# Minibinder mutations against a DUF924 domain-containing protein

Target, a DUF924 domain-containing protein: MTHAGIRDVLTFWFEAGPERWYVKDLSFDQDIRDRFLALHEQAAEGALAAWETVPKAALALVILLDQFPRNMFRGSARSFATDALAREVAGRAILRGFDREVEPIERQFFYLPLMHSEELADQDHCLALYQANGPAEGLPFAEEHRAIIIRFGRFPHRNPLLGRDTTEEEQQFLDEGGFAG

Starting binder: SRRRFFEQLAAARDDPERGIEVILRFGPPARSDAVGAWEDMTLRQKRAYIRRLADRAERYLDELDAQ

The predicted pose of the binder on its target:
């Protein structure tokens, strides 16, 4: 297990912080590709399973699988390609209690793979985890994502990237600012 | 504090630029694959999104007050 790779992911992501996480920033996207594309590809192949053994290593692995693709592959279906693996890794980490062993700002990243799921059961699980463990500031967003899945069974904004036809109701939702997920 | 975050988000109901500022400064909102979607939204869309979140924040404030 390479401690340098784990530390590089965590230092980069958490030093960037919310002001970089929640905006479209092509230079930030390029920085992530330049530094972490190869490591992400290793994660996607299952080659970093040893990272699942301790809380911070598991956190870095989830970020590699769930967060970095959304930057590196923005505008492409590849953004979602490792979501299922991220949910599996996060699910095992949560069962082991690793989410409770990290700070609240870090903790949310164990829950985001569930929030990104188009399965209602995963949405229910995500909301329950935020309710039990925080950060409480995430609750409106967990509820918004869950409401979308209850209503449509999927995230409508992903339809063009996934080759799915958007229904009239979904298009009306998008027109009214219904992005999430 | 979580109460202060919910109060500020609810107060931003009709001001989407204030709403997103509250989210970015005080809340770690769930990161979505549509991070760039905010920049592409019209003012009407931004207002609708912030109003839905403000409604949820008000519900959580009501729950806190009921404790």
């Amino acid at each position: 297990m390479t401690h340098a790779g784990i530390r590089d992911v965590l230092t980069f992501w958490f030093e960037a912080g919310p002001e970089r996480w929640y905006v479209k920033d092509l230079s930030f996207d390029q920085d992530i590709r330049d530094r972490f594309l190869a490591l992400h590809e290793q994660a996607a192949e299952g080659a970093l399973a040893a990272w699942e053994t301790v809380p911070k290593a598991a956190l870095a692995l989830v970020i590699l699988l769930d967060q970095f693709p959304r930057n590196m592959f923005r505008g492409s279906a590849r953004s979602f390609a490792t979501d299922a693996l991220a949910r599996e890794v996060a699910g095992r980490a949560i069962l082991r209690g690793f989410d409770r062993e990290v700070e609240p700002i870090e903790r949310q990243f164990f829950y985001l793979p569930l929030m990104h799921s188009e399965e209602l059961a995963d949405q229910d699980h995500c909301l329950a985890l935020y309710q039990a463990n925080g950060p409480a500031e995430g609750l409106p967003f967990a509820e918004e994502h869950r409401a979308i899945i209850i209503r449509f069974g999927r995230f409508p904004h992903r339809n063009p990237l996934l080759g799915r036809d958007t229904t009239e109701e979904e298009q009306q939702f998008l027109d009214e600012g219904g992005f999430a997920g | 504090s979580r109460r202060r975050f919910f109060e500020q988000l609810a107060a931003a109901r009709d001001d989407p630029e204030r709403g997103i500022e509250v989210i970015l400064r005080f809340g770690p909102p769930a990161r979505s694959d549509a991070v760039g979607a905010w920049e592409d939204m019209t003012l009407r869309q931004k207002r609708a999104y912030i109003r839905r979140l403000a409604d949820r924040a008000e519900r959580y404030l009501d729950e806190l007050d009921a404790q």

All structures and binding outcomes here are computed predictions, not laboratory measurements.

1. Would you keep or drop the binder variant L9D/L24A/A48R?

Result: Drop it; predicted binding suffers badly. In the starting binder, L24 in helix 2 rests on target Y22, while L9 and A48 graze target P140 and E176. The variant cannot be placed reliably, so its contacts offer no explanation. A charge replacing hydrophobic L9 may disturb helix 1, but no mutation is isolated.

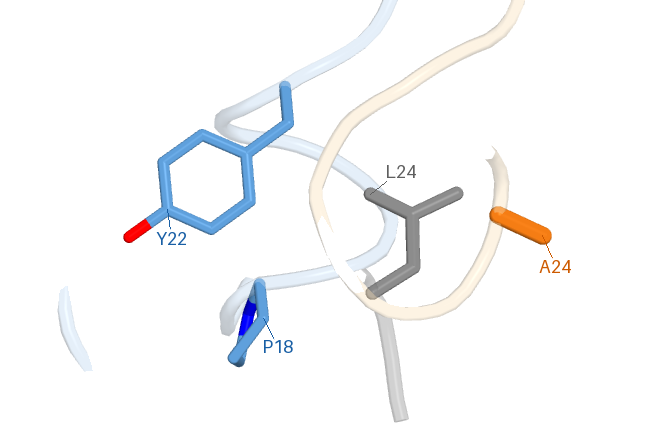
L24A near target P18 and Y22, overlaid on the starting pose, with the old side chain gray, the new orange and target residues blue. Dashes in these pictures mark polar contacts in a single prediction; a bond that most other predictions lack is treated as absent in the text.

2. Would V35Y/Q45Y/Y60L strengthen the binder's grip?

Result: No, the modelled grip weakens. In helix 4, Y45 lies against target G177 and G178 but lacks glutamine's hydrogen bond to the target L174 backbone. Target E143 loses its hydrogen bond from binder Y60 and its salt bridge with binder R56. Binder position 35 still meets target Y22. The cost cannot be assigned to one mutation.

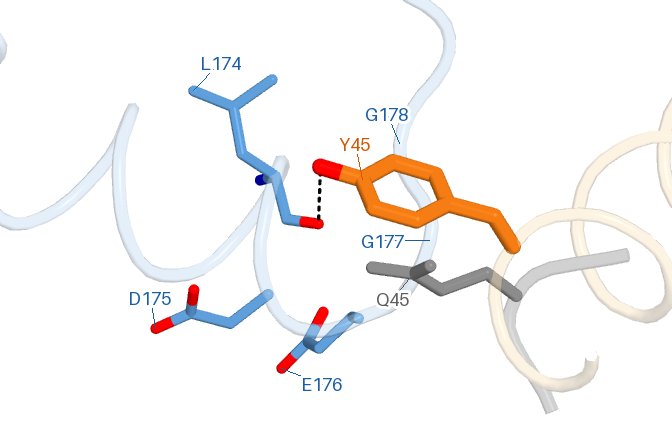
Q45Y beside target residues L174 through G178.

3. Would A34F likely compromise the binder's hold?

Result: Unlikely; the predicted hold stays about the same. Alanine and phenylalanine both contact target F179 from helix 3, so the larger ring appears to add little.

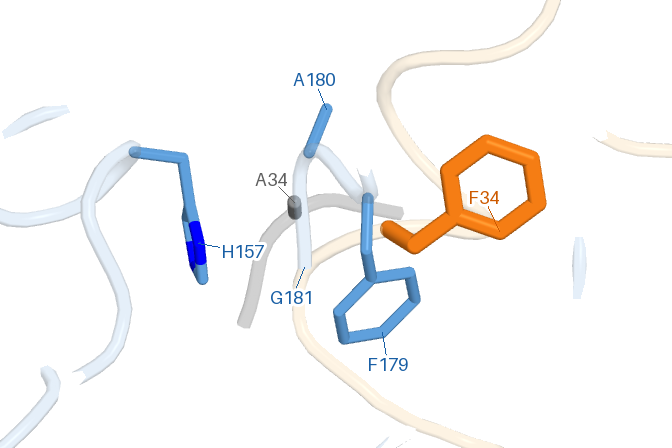
A34F with target H157, F179 and G181.

4. What would you predict S32Q does to target engagement?

Result: Essentially no change is predicted. This helix 3 serine sits against target G181, whereas glutamine only brushes target Q67, R70 and N71, forming no steady hydrogen bond.

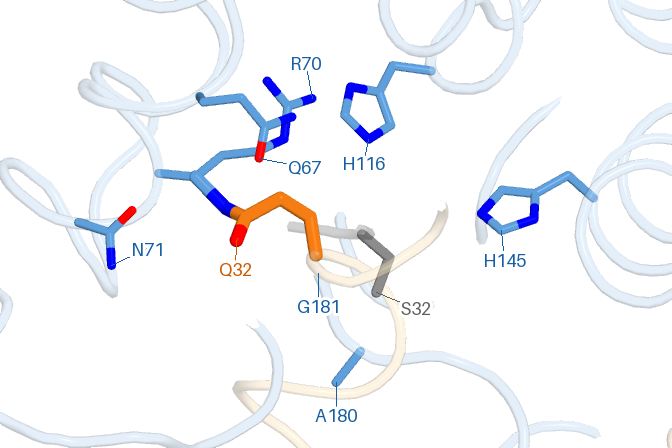
S32Q among target Q67, R70, N71 and G181.

5. Would you keep or drop I23F/R31M/A34F?

Result: Drop it; computed binding suffers. Binder R31 in helix 3 hydrogen-bonds to target W21, Q67, N71 and H116, while methionine instead meets target F141. Binder positions 23 and 34 retain their respective target partners, F141 and F179. Since A34F alone is neutral, suspicion falls on the other two mutations, which may crowd target F141.

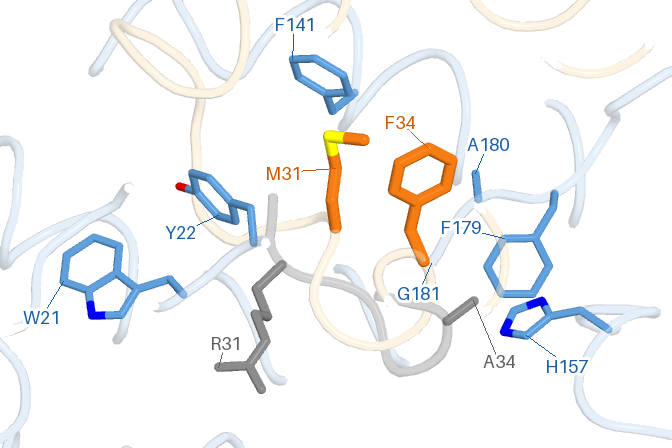
R31M/A34F with target W21, Y22, F141 and F179.

6. Would S1Y strengthen the grip on the target?

Result: No, predicted binding stays roughly where it was. Either residue at the binder's N-terminus only skims target E137. A new contact between binder A30 and target Y22 brings no evident benefit.

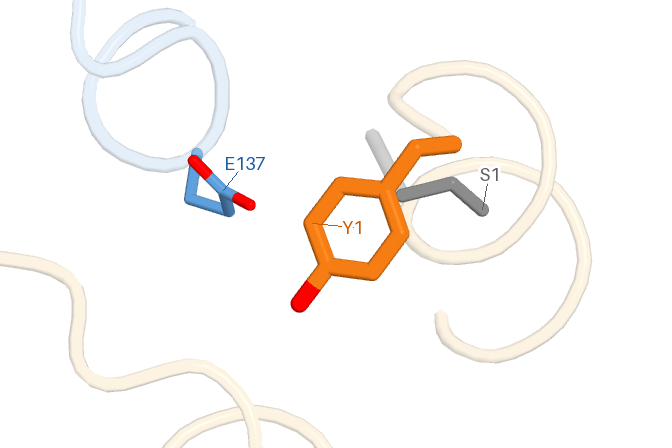
S1Y near target E137.

7. Would P29G/A30P/A34F likely compromise the hold?

Result: Unlikely; the modelled hold is about the same. At the start of helix 3, G29 gains a backbone hydrogen bond to target Y22. Binder P30 keeps target F141 but loses M115, and binder F34 has no lasting contact. Gains and losses may cancel.

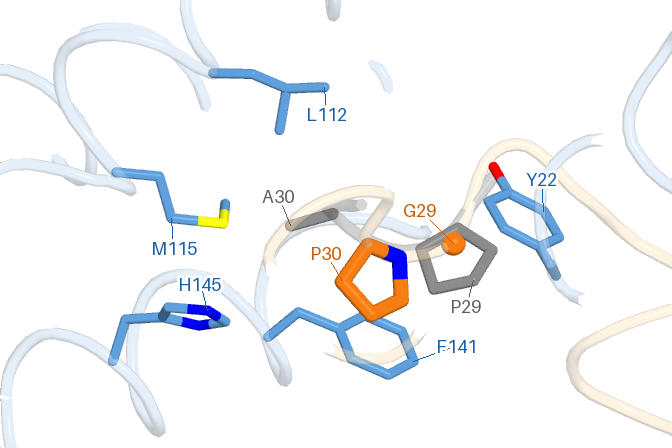
P29G/A30P with target Y22, M115 and F141.

8. What consequence would you predict for F6N/P29R/G36I?

Result: Much weaker engagement is predicted. Binder F6 in helix 1 normally covers target A136 and P140, while binder P29 lightly touches target Y22, Q108 and F141, and binder G36 grazes target K24. No dependable bound structure emerges for the variant. Losing the aromatic ring and adding bulk to helix 3 are both plausible causes.

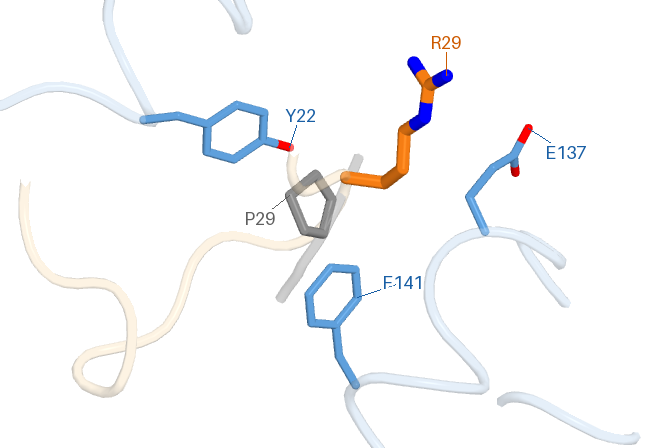
P29R with target Y22, E137 and F141.

9. Would you keep or drop A48G?

Result: Keep it; predicted binding improves, and this variant replaces the start as the working design. Position 48 in helix 4 hardly meets target E176 before or after, but binder R44, a turn away, gains a salt bridge to it. Removing the methyl group may ease that pairing. Binder R31 also loses contact with target W13.

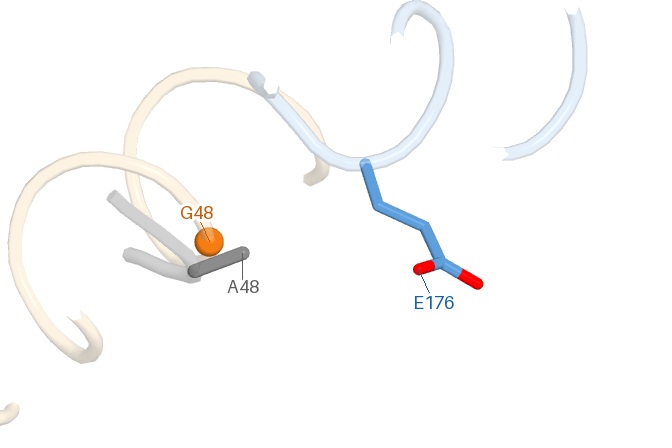
A48G near target E176.

10. Would I23K/G27P/D40E strengthen the working design's grip?

Result: No, the computed grip weakens. Binder K23 stays on target F141 and hydrogen-bonds to the target G181 backbone, and binder E40 forms a salt bridge with target K24. However, binder M41 leaves target F179. A charge beside an aromatic surface may be costly, as may proline at binder loop position 27, which makes no steady contact.

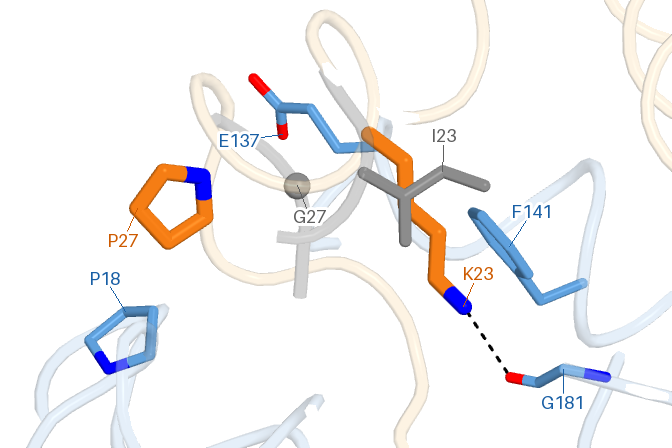
I23K/G27P with target P18, E137, F141 and G181.

11. Would R2S/D33E/E39Y likely compromise the hold?

Result: Unlikely; the predicted hold hardly shifts. In helix 3, the longer E33 forms salt bridges with target R70 and R158, and Y39 reaches target V23. Binder position 2 loosens on target A136 and binder A30 loses target M115, perhaps offsetting those gains. The working design is unchanged.

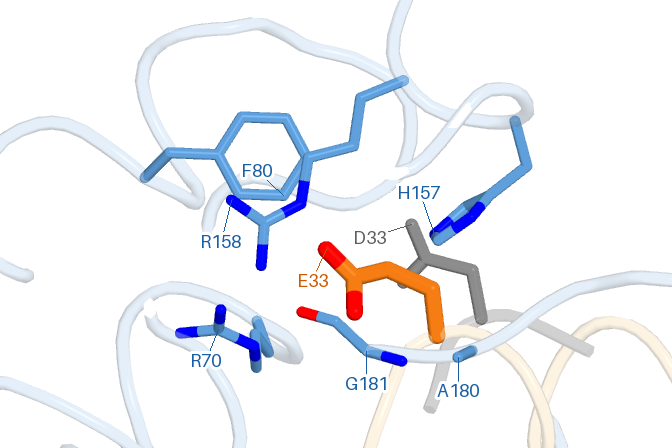
D33E with target R70, H157, R158 and G181.

12. What would you predict R31A does to engagement?

Result: Stronger engagement is predicted, and R31A joins the working design. Arginine makes several hydrogen bonds but sits near the like charge of target R74. Alanine gives up those bonds and settles on target F141. Binder P28 now reaches target G138, and binder P29 reaches target W21 and F109, though binder D33 loses target H157. Shedding bulk and charge probably lets this segment seat more closely.

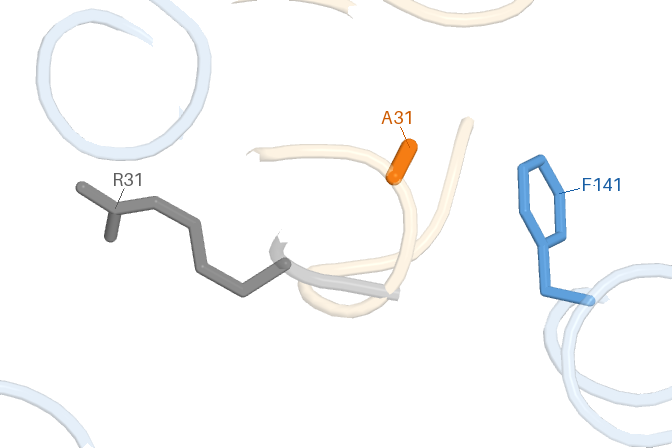
R31A beside target F141, with the R31 binder overlaid on the variant's pose.

13. Would you keep or drop R2L/D33Q/R52N?

Result: Drop it; modelled binding falls sharply. In helix 4, R52 forms a salt bridge with target E144, lies against target F173 and hydrogen-bonds to the target backbone at E176 and G177. The short, neutral asparagine manages only a hydrogen bond to target E144, which also loses its salt bridge with binder R56. Binder L2 retains target A136 and binder Q33 meets target H157, so R52N is the likeliest cause, though untested alone.

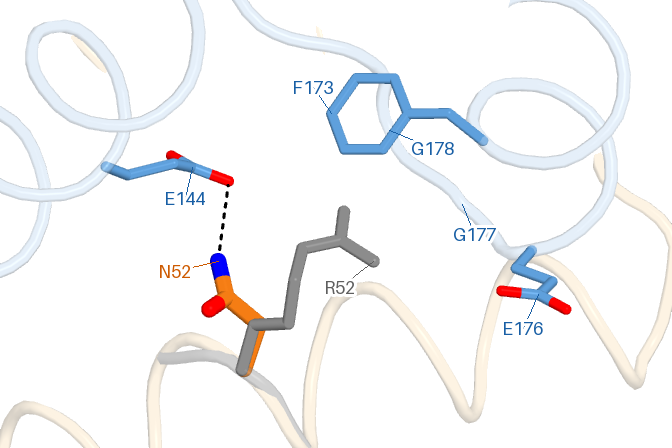
R52N with target E144, F173, E176 and G177.

14. Would R56K strengthen the grip?

Result: No, predicted binding stays about level, and the binder keeps R56. From helix 4, lysine still lies along target P140, E143 and E144. It preserves the salt bridge to E144 but not to E143, suggesting the latter is dispensable here.

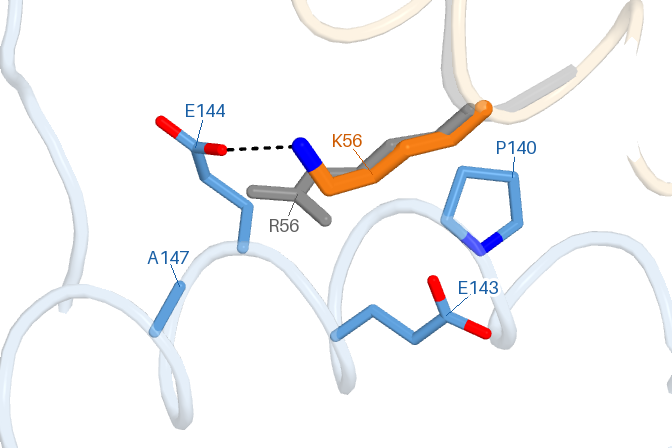
R56K with target P140, E143 and E144.

15. Would R2A/F26Y/Y60L likely compromise the hold?

Result: Unlikely; the hold is predicted to tighten, and all three enter the working design. Binder A2 keeps target A136 and adds packing and a backbone hydrogen bond with target E137. Binder Y26, like phenylalanine, only grazes that glutamate. Binder L60 loses the hydrogen bond to target E143 but still covers target L139 and P140, a nonpolar patch suited to leucine. The new helix 1 contacts may explain the gain, but no variant isolates them.

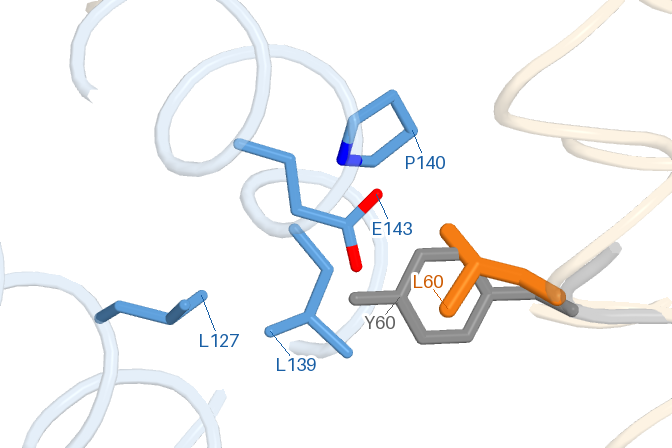
Y60L with target L139, P140 and E143.

16. What consequence would you predict for Y26R/D62E/E63R?

Result: Little change in engagement is predicted, so the working design stands. Binder R26 and R63 form salt bridges with target E137 and E143 respectively, while position 62 stays off the interface. Binder A2 loses target E137 and binder A34 loses target F179, so the new pairings may merely compensate.

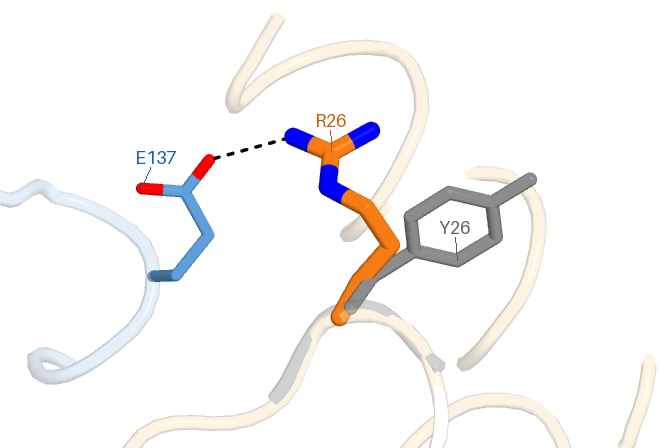
Y26R near target E137.

17. Would you keep or drop L24A?

Result: Either way; computed binding scarcely moves, and L24 stays. Alanine gives up most of this helix 2 contact with target Y22 at no apparent cost. That points toward L9D or A48R in step 1, although the surrounding sequence differs.

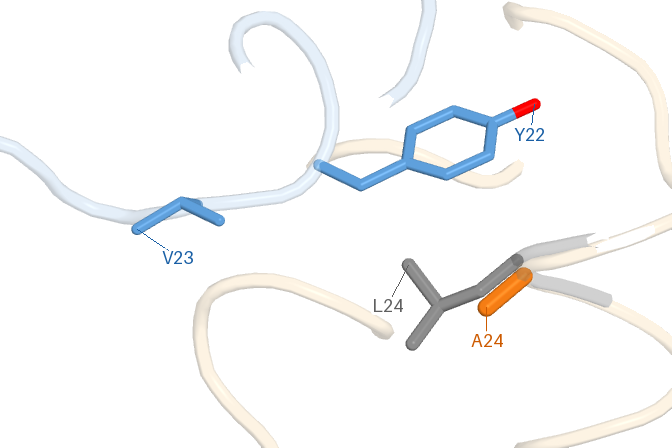
L24A near target Y22 and V23.

The best design comes from step 15, carries R2A/F26Y/R31A/A48G/Y60L and is predicted to bind far better than the start: SARRFFEQLAAARDDPERGIEVILRYGPPAASDAVGAWEDMTLRQKRGYIRRLADRAERLLDELDAQ

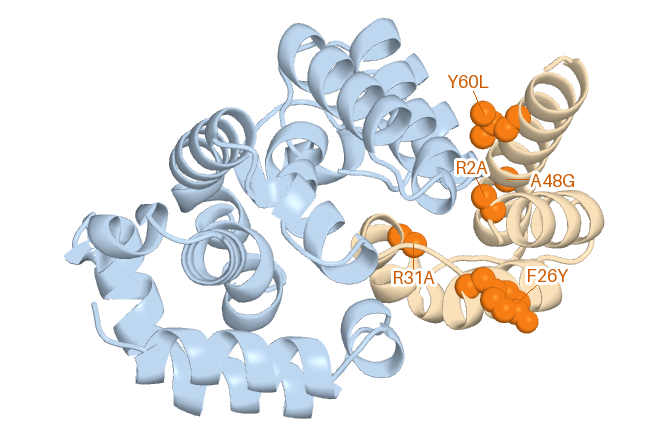
The final complex, with the target pale blue, the binder pale orange and side chains that differ from the start as orange spheres.

What does this target want from a binder?

The predictions favor nonpolar cover over target A136, L139, P140 and F141, supplied by binder F5, F6, I23, L53 and L60. They favor compact residues at binder positions 28 to 31, especially alanine at 31, against the target's aromatic W21, Y22, F109 and F141. Along helix 4, they favor positive side chains facing target E143, E144 and E176. Arginine appears important at binder position 52, either arginine or lysine serves at 56, and glycine is preferred to alanine at 48.

The predictions caution against shortening binder R52, making F6 polar, putting charge at positions 9, 23 or 29, or replacing Q45, though each warning rests on combined mutations. Extra salt bridges and a larger ring at binder position 34 bring no clear predicted gain.